# Reshaping a nanobody's interface with RaiA

The target was RaiA, a ribosome-associated translation inhibitor from Muribaculaceae; the sequence used may represent one domain of it. The binding site spanned several strands, their adjoining loops and one side of a helix, mixing hydrophobic patches with charged side chains.

Target sequence: MEVKIQAIHFDIADKLVSFINKKAERLARHNVNISTVDVTLKVVKPETAMNKEALVKVAVPQQDDFVATKIADTFEEAIDLCLEAIERQLEKKKDRK

Starting nanobody: EVQLVESGGGLVQAGGSLRLSCVASGITISKSDLAWYRQPPGNERDWVATILKDRTVYADSVKGRFTVSRDNAKNTLYLQMNSLEPEDTATYYCWDEDNGIWGQGTLVTVSS

Folding the sequences together gives this model.
Amino acid sequence: MEVKIQAIHFDIADKLVSFINKKAERLARHNVNISTVDVTLKVVKPETAMNKEALVKVAVPQQDDFVATKIADTFEEAIDLCLEAIERQLEKKKDRK
Amino acid sequence: EVQLVESGGGLVQAGGSLRLSCVASGITISKSDLAWYRQPPGNERDWVATILKDRTVYADSVKGRFTVSRDNAKNTLYLQMNSLEPEDTATYYCWDEDNGIWGQGTLVTVSS
Repeated sequence: MEVKIQAIHFDIADKLVSFINKKAERLARHNVNISTVDVTLKVVKPETAMNKEALVKVAVPQQDDFVATKIADTFEEAIDLCLEAIERQLEKKKDRK
Repeated sequence: EVQLVESGGGLVQAGGSLRLSCVASGITISKSDLAWYRQPPGNERDWVATILKDRTVYADSVKGRFTVSRDNAKNTLYLQMNSLEPEDTATYYCWDEDNGIWGQGTLVTVSS
């Protein structure tokens, strides 16, 4: 499993990188076959509240991507919201036989 | 069962406009986080815009040219695309973020 992180127009702190890697690894423990977790982070409207945007894309081979976009007061919260949505999407896609 | 059906794609000249529709069933569109994505020929599916309950967020490449809106009475999400460029050529998909459901897509071709 590969983790890709892109911070748009800012320098991402090492602690945030570690947070993302830890959360992605936890997701992969419960969902075998994840090939990539792609995280894109951006600050929108810098002088406003709830301005940390996260876009998360999770790739599983031979399936359409599982994706979420969230905005929150912190990047950690926005990322957690994305991963919670993606986890629900993955659960709904599990076999139906 | 949740279904999303996109329409409104077609061939348009650069500088032109199109409005895409995504008709939803099995969900109430006013209570859902929904998004538009697009897949250019031979490329991965790219994020375009997401409509959250209280705001809409856009990719930088479309900001100021594209507008997302919804009509709750028709349970329909719209993407108004203005000032189209050849680089906007793609299959456009509606996405239900809460249920993990993609629509089938509608092709937009922008010719120079």

Every structure and every effect on binding described here came from computation, not experiment. Residues are numbered sequentially along each chain, not by an antibody scheme. Each step made replacements in the nanobody and was compared with the reference, the best design up to that point.

In the starting model, the nanobody's framework supplied much of the interface. Its Trp47 rested on target Glu53, Leu55 and Thr69, while its Tyr37 and Trp102 met target Val67. Framework Glu44, Arg45 and Asp60 formed salt bridges with target Lys57, Asp64 and Lys42, respectively. The three binding loops, CDR1 to CDR3, completed the interface.

## The loops around the target's strands

Step 1, Asp33→Tyr/Leu52→Asn, sharply decreased predicted affinity. Asp33 in CDR1 had formed a salt bridge with target Lys70, while Leu52 in CDR2 grazed target Thr69 and Ile71. The variant could not be placed confidently on RaiA, so its new contacts were unknown. Tyrosine lacks aspartate's negative charge, making loss of the salt bridge a plausible cause.

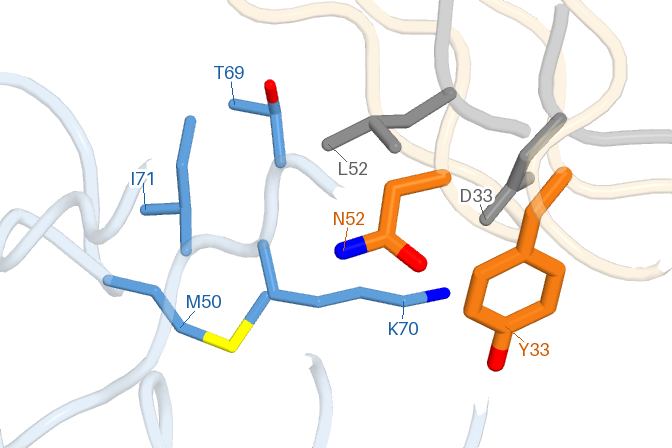
Asp33→Tyr/Leu52→Asn near target Thr69, Lys70 and Ile71, with old side chains in gray, new ones in orange and target residues in blue. Only one of the repeated predictions is pictured each time, with dashes for its possible hydrogen bonds; the description keeps to bonds found in a majority of the models.

Step 2 introduced Val57→Arg/Asn99→Asp and underperformed badly in silico, yielding no reliable complex. Val57 in CDR2 had lightly touched target Glu53, Thr69 and Ile71, and Asn99 in CDR3 had hydrogen-bonded to target Lys92. Both new charges looked complementary to a neighbor, but a long arginine may have fitted poorly in valine's place.

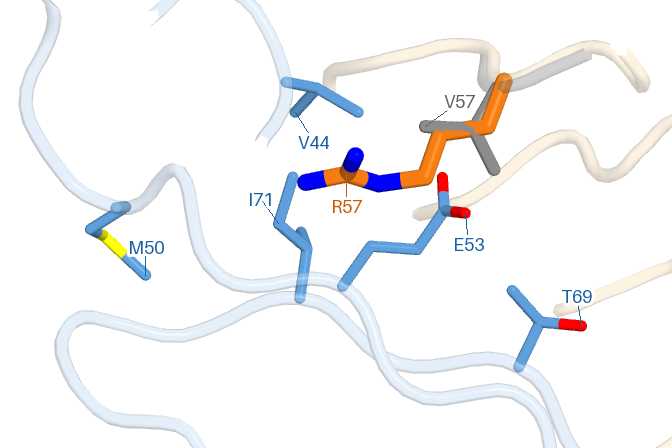
Val57→Arg, overlaid on the earlier pose, near target Glu53, Thr69 and Ile71.

In step 3, Thr50→Leu/Asn99→Tyr was predicted to weaken binding greatly. Thr50 in CDR2 had both pressed against and hydrogen-bonded to target Thr69. Leucine is larger and has no hydroxyl, while tyrosine put a bulky ring where Asn99 had met target Lys92. With no dependable model, either could have been responsible.

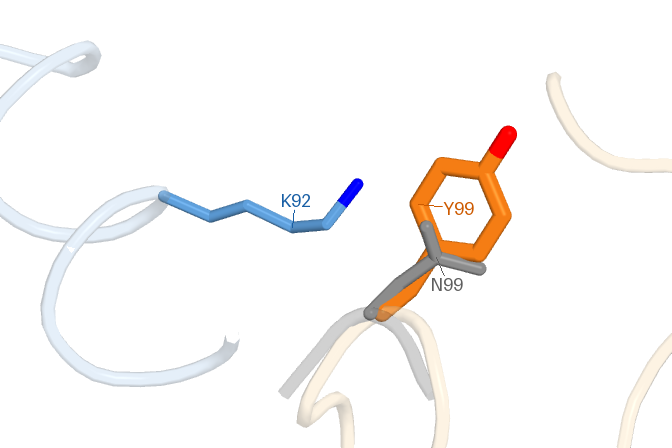
Asn99→Tyr beside target Lys92.

With Arg55→Asp/Gly100→Ser in step 4, predicted affinity fell steeply and the binding orientation became uncertain. Arg55 in CDR2 had lain against target Ile71 and hydrogen-bonded to the backbone of target Met50. Aspartate could not donate that bond. Gly100 only skimmed target Gln89, but glycine's flexibility may have mattered to the shape of CDR3.

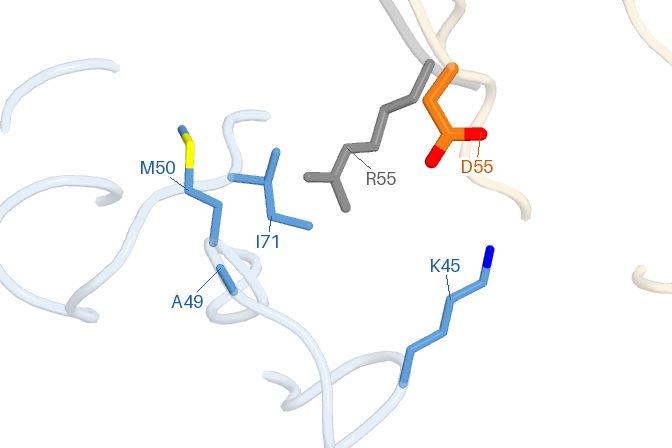
Arg55→Asp, overlaid on the earlier pose, near target Ala49, Met50 and Ile71.

Step 5, Val57→Ile/Asn99→Thr, also underperformed by a wide margin in silico, without a trustworthy pose. Isoleucine added just one carbon near target Ile71, and threonine remained polar, though perhaps too short to reach target Lys92 as asparagine had. The old contacts did not readily explain so large a loss.

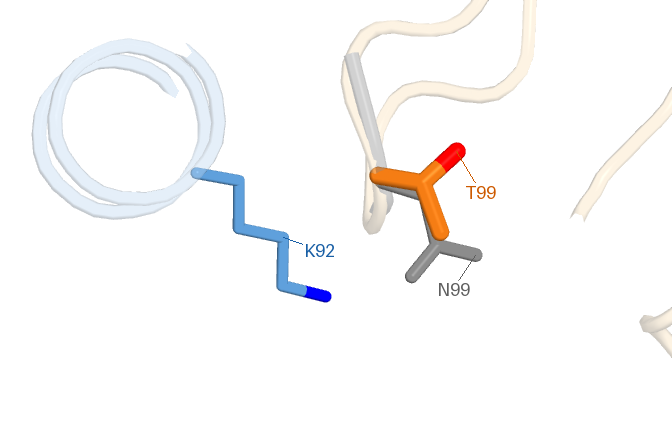
Asn99→Thr, overlaid on the earlier pose, beside target Lys92.

Step 6 paired Arg55→Tyr/Tyr58→Leu and was predicted to weaken binding severely. Tyrosine replaced the flexible arginine at target Met50 and Ile71, and leucine replaced a CDR2 ring that had only brushed target Lys42. No convincing complex emerged to show which was poorly accommodated.

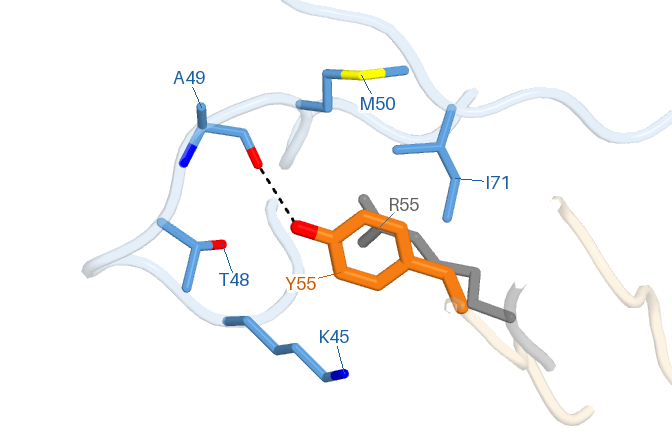
Arg55→Tyr near target Ala49, Met50 and Ile71.

## CDR3 between strand and helix

Predicted affinity dropped heavily in step 7, on making Trp95→Tyr/Asn99→Gly. Trp95 in CDR3 had nestled against target Phe66, Val67 and Gln89 and hydrogen-bonded to the Val67 backbone. The variant's placement was unresolved, but tyrosine's smaller ring probably could not reproduce that fit. Glycine also removed the side chain that had reached target Lys92.

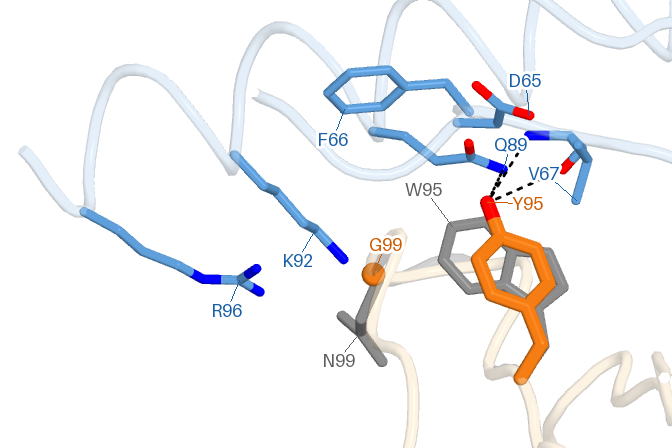
Trp95→Tyr/Asn99→Gly near target Phe66, Val67, Gln89 and Lys92.

Step 8, Arg55→Met/Trp95→Leu, strongly underperformed in silico and likewise lacked a credible pose. Both new side chains were hydrophobic, but neither could donate a hydrogen bond to the target backbone at Met50 or Val67. Together with step 7, this suggested that position 95 needed tryptophan's broad ring, although it was never replaced alone.

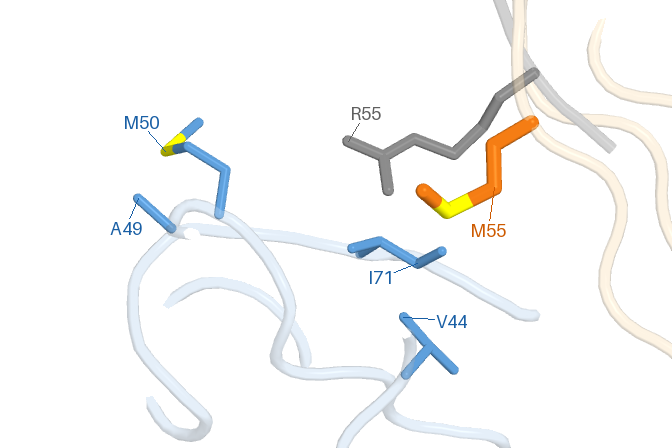
Arg55→Met near target Ala49, Met50 and Ile71.

The step 9 replacements, Asp98→Ser/Gly100→Asn, were predicted to weaken binding substantially, leaving the pose in doubt. Asp98 had only grazed target Arg88 and Lys92, and Gly100 target Gln89, so direct contacts explained little. Removing an acid near the basic helix, or restricting the loop's backbone, might have contributed.

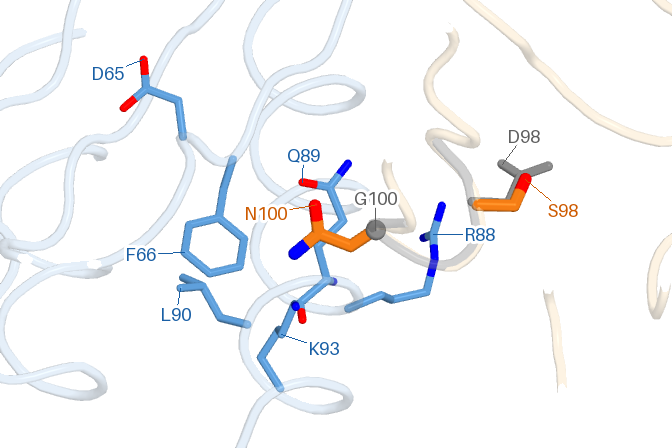
Asp98→Ser/Gly100→Asn, overlaid on the earlier pose, near target Phe66, Arg88 and Gln89.

Step 10 tested Glu97→Gln/Asn99→Asp, and predicted affinity decreased drastically. Glu97 had formed a salt bridge with target Lys70, lain against Ala68 and hydrogen-bonded to the Thr69 backbone, while its own backbone bonded to target Gln89. Glutamine kept the length but not the charge. That loss was a likely culprit, though no reliable structure was available to check.

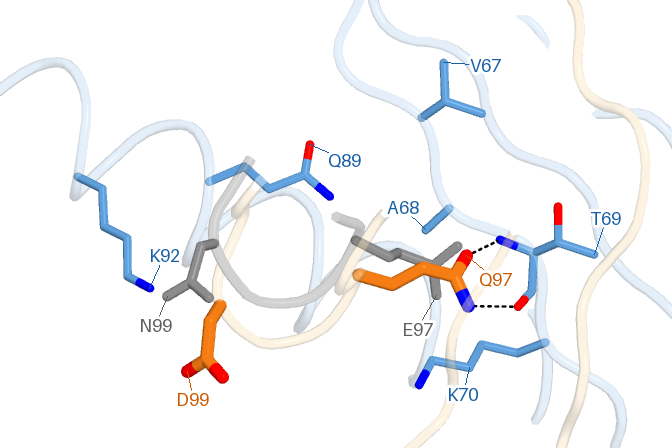
Glu97→Gln/Asn99→Asp near target Thr69, Lys70, Gln89 and Lys92.

In step 11, Lys53→Arg/Glu97→Asp markedly underperformed in silico, with no settled orientation on the target. Lys53 in CDR2 had made no stable contact, which pointed toward position 97. Aspartate kept the charge but was one carbon shorter, suggesting that reach also mattered for engaging target Thr69 and Lys70.

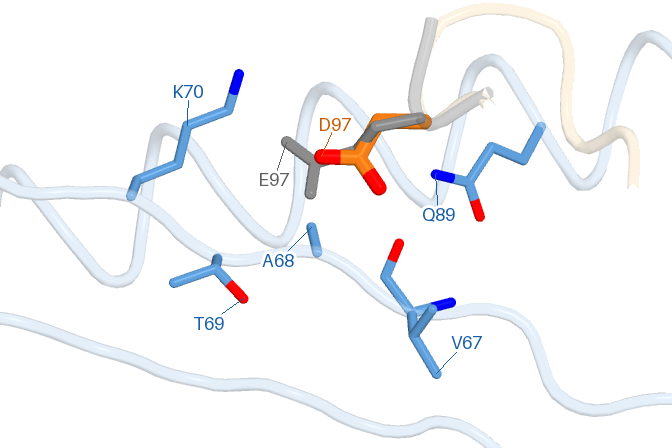
Glu97→Asp, overlaid on the earlier pose, near target Ala68, Thr69 and Lys70.

## CDR2 along Thr69 and Ile71, CDR3 along the helix

Step 12, Thr50→Phe/Tyr58→Lys, was predicted to weaken binding considerably, and the complex could not be modelled with confidence. Phenylalanine may have crowded target Thr69, where the small threonine had fitted. Lysine also brought a positive charge near target Lys42, possibly repelling it.

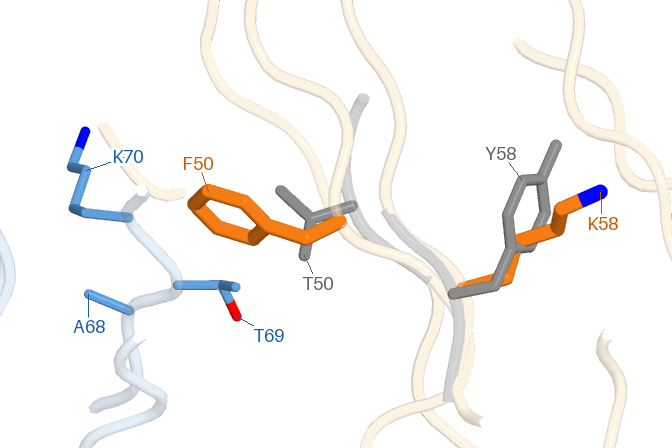
Thr50→Phe/Tyr58→Lys, overlaid on the earlier pose, with target Ala68, Thr69 and Lys70.

Step 13 combined Arg55→Ser/Asn99→Asp and increased predicted affinity. Serine gave up arginine's bond to target Met50 and kept only a light touch on Ile71. Asp99 turned the hydrogen bond with target Lys92 into a salt bridge, and its backbone bonded to target Arg96. Better charge pairing with the helix plausibly helped, but Asp99 had not rescued steps 2 or 10, so neither replacement could take sole credit. Both were carried into the new reference.

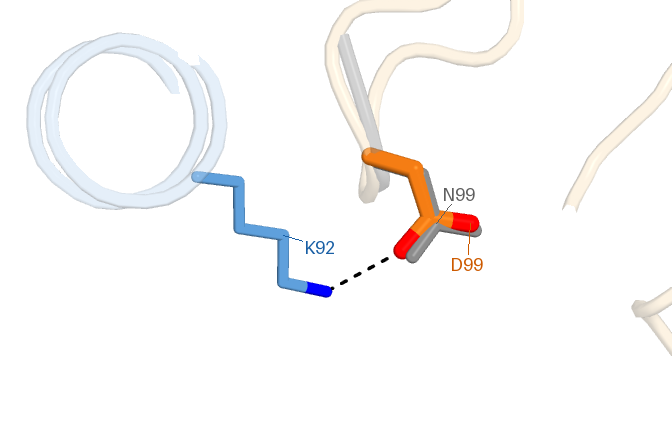
Asn99→Asp beside target Lys92.

Ser55→Thr/Ile101→Pro, in step 14, fell far below that reference in predicted affinity and gave no dependable pose. Threonine added only a methyl group near target Ile71. Ile101 in CDR3, however, had rested against target Arg96, and proline may have both disturbed that contact and bent the loop.

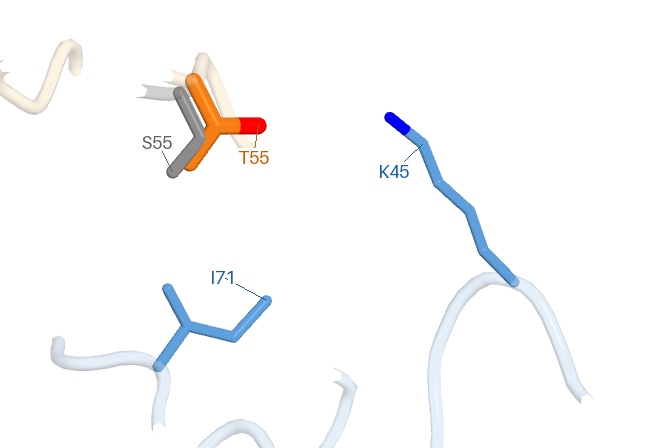
Ser55→Thr, overlaid on the earlier pose, near target Lys45 and Ile71.

In step 15, Ser55→Trp/Val57→Leu outperformed the reference in silico. Where serine and valine had made glancing contacts, Trp55 now covered target Met50 and Ile71, and Leu57 also settled against Ile71. Burying this hydrophobic patch probably helped, although the pair was not separated and tyrosine and methionine at 55 had fared poorly in other combinations.

Elsewhere, the backbone of nanobody Asp98 gained a hydrogen bond to target Lys92. Nanobody Thr50 lost its hydrogen bond to target Thr69, while Leu52 and Ile101 lost their packing against target Ile71 and Arg96, respectively. This design became the reference, with Trp55, Leu57 and Asp99.

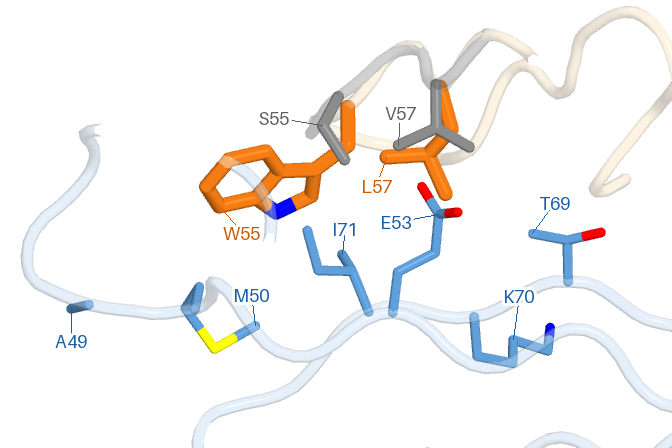
Ser55→Trp/Val57→Leu near target Met50, Thr69 and Ile71.

## The loops flanking Lys70

Step 16, Thr50→Val/Gly100→Leu, brought a large decrease in predicted affinity and an uncertain pose. Thr50 now only packed against target Thr69, a role the similarly shaped valine might have filled. Gly100's backbone had been hydrogen-bonded to target Arg96, and leucine may have distorted that turn. This fitted the losses with serine and asparagine at position 100, without proving the cause.

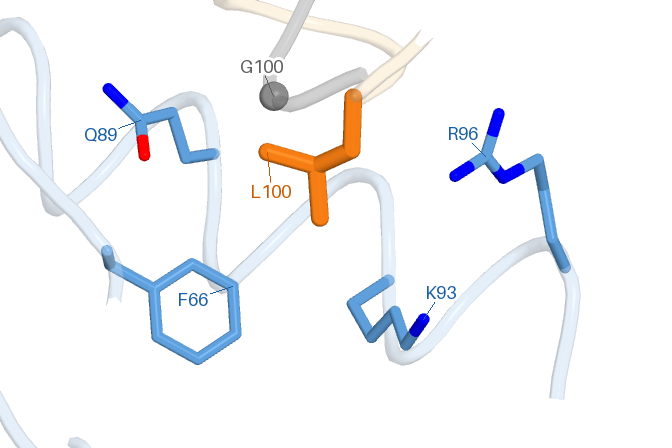
Gly100→Leu near target Phe66, Gln89, Lys93 and Arg96.

Step 17 made Leu52→Thr/Tyr58→Phe and left predicted affinity essentially unchanged. Leu52 had leaned on target Lys70 and Tyr58's backbone had bonded to target Lys42; neither new residue kept a stable contact. Nanobody Trp55 traded target Met50 for Lys70, and Ile101 regained target Arg96, while Thr50 lost its packing on target Thr69 and Asp98 its backbone bond to target Lys92. The gains and losses apparently balanced, and the reference was retained.

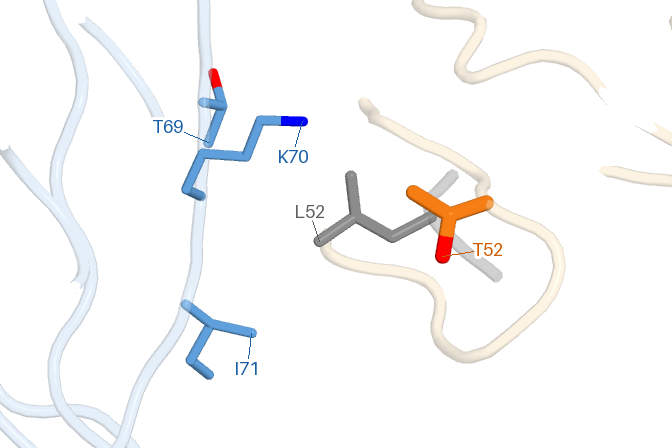
Leu52→Thr near target Thr69, Lys70 and Ile71.

In step 18, Lys53→Arg/Glu97→Asn was predicted to weaken binding profoundly, and no reliable complex was obtained. Lys53 still had no lasting target contact. Asparagine sacrificed both the charge and the length with which Glu97 had engaged target Lys70 and Thr69, consistent with steps 10 and 11.

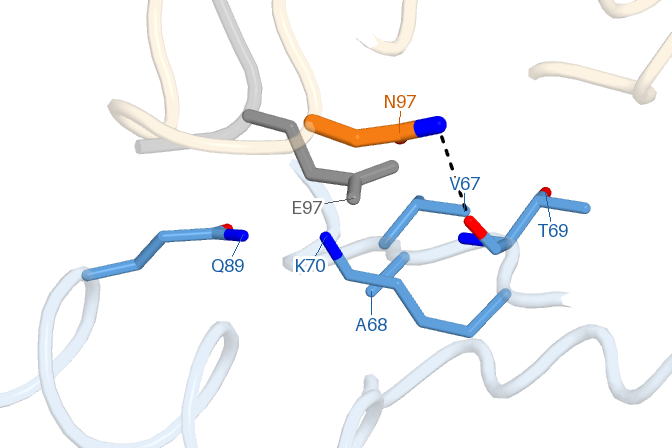
Glu97→Asn near target Ala68, Thr69, Lys70 and Gln89.

Step 19, Asp33→Tyr/Leu52→Trp, greatly underperformed in silico and could not be positioned confidently. Both original residues had contacted target Lys70, Asp33 through a salt bridge and Leu52 through packing. Two large rings may have crowded that lysine, and the loss of Asp33's charge, shared with step 1, offered a common explanation.

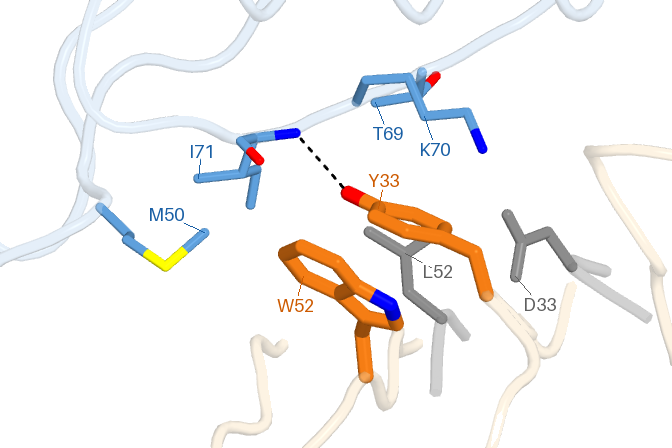
Asp33→Tyr/Leu52→Trp near target Met50, Thr69, Lys70 and Ile71.

## The interface as a whole

The best design overall came from step 15 and differed from the start by Arg55→Trp/Val57→Leu/Asn99→Asp. It far outperformed the starting nanobody in silico, and its interface was modelled with confidence.

Final nanobody: EVQLVESGGGLVQAGGSLRLSCVASGITISKSDLAWYRQPPGNERDWVATILKDWTLYADSVKGRFTVSRDNAKNTLYLQMNSLEPEDTATYYCWDEDDGIWGQGTLVTVSS

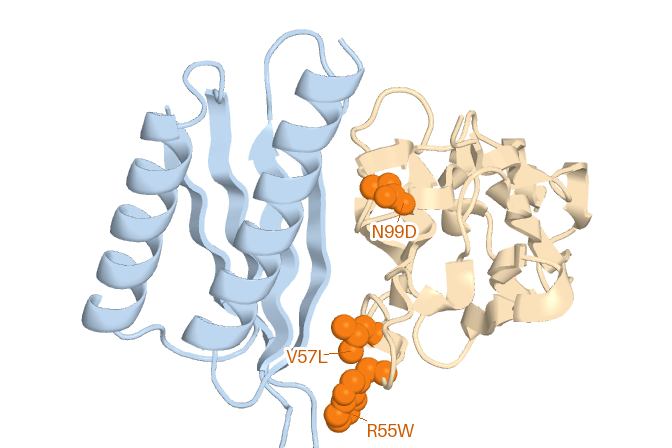
The final complex, with the target in pale blue, the nanobody in pale orange and side chains that differ from the start as orange spheres.

Because replacements always came in pairs, the preferences of individual positions remained inferences. The predictions favored a hydrophobic center, with nanobody Trp95 against target Phe66, Val67 and Gln89, and Trp55 and Leu57 over the target's Met50 and Ile71 patch. Framework Tyr37, Trp47 and Trp102 and the framework salt bridges persisted in the final model, but were never varied.

Around that center, the predictions favored acids facing the target's basic residues: nanobody Asp33 and the longer Glu97 at target Lys70, Asp98 at target Arg88, and Asp99 at target Lys92. They also favored keeping the small Thr50 against target Thr69 and a flexible Gly100 beside the helix. Nanobody positions 52 and 58 tolerated threonine and phenylalanine together, without predicted gain.

The changes to avoid, on these predictions, were neutralizing either acid at target Lys70, shortening nanobody Glu97, shrinking Trp95, and adding bulk at positions 50 or 100. Arginine at nanobody position 57 and proline at 101 were also suspect.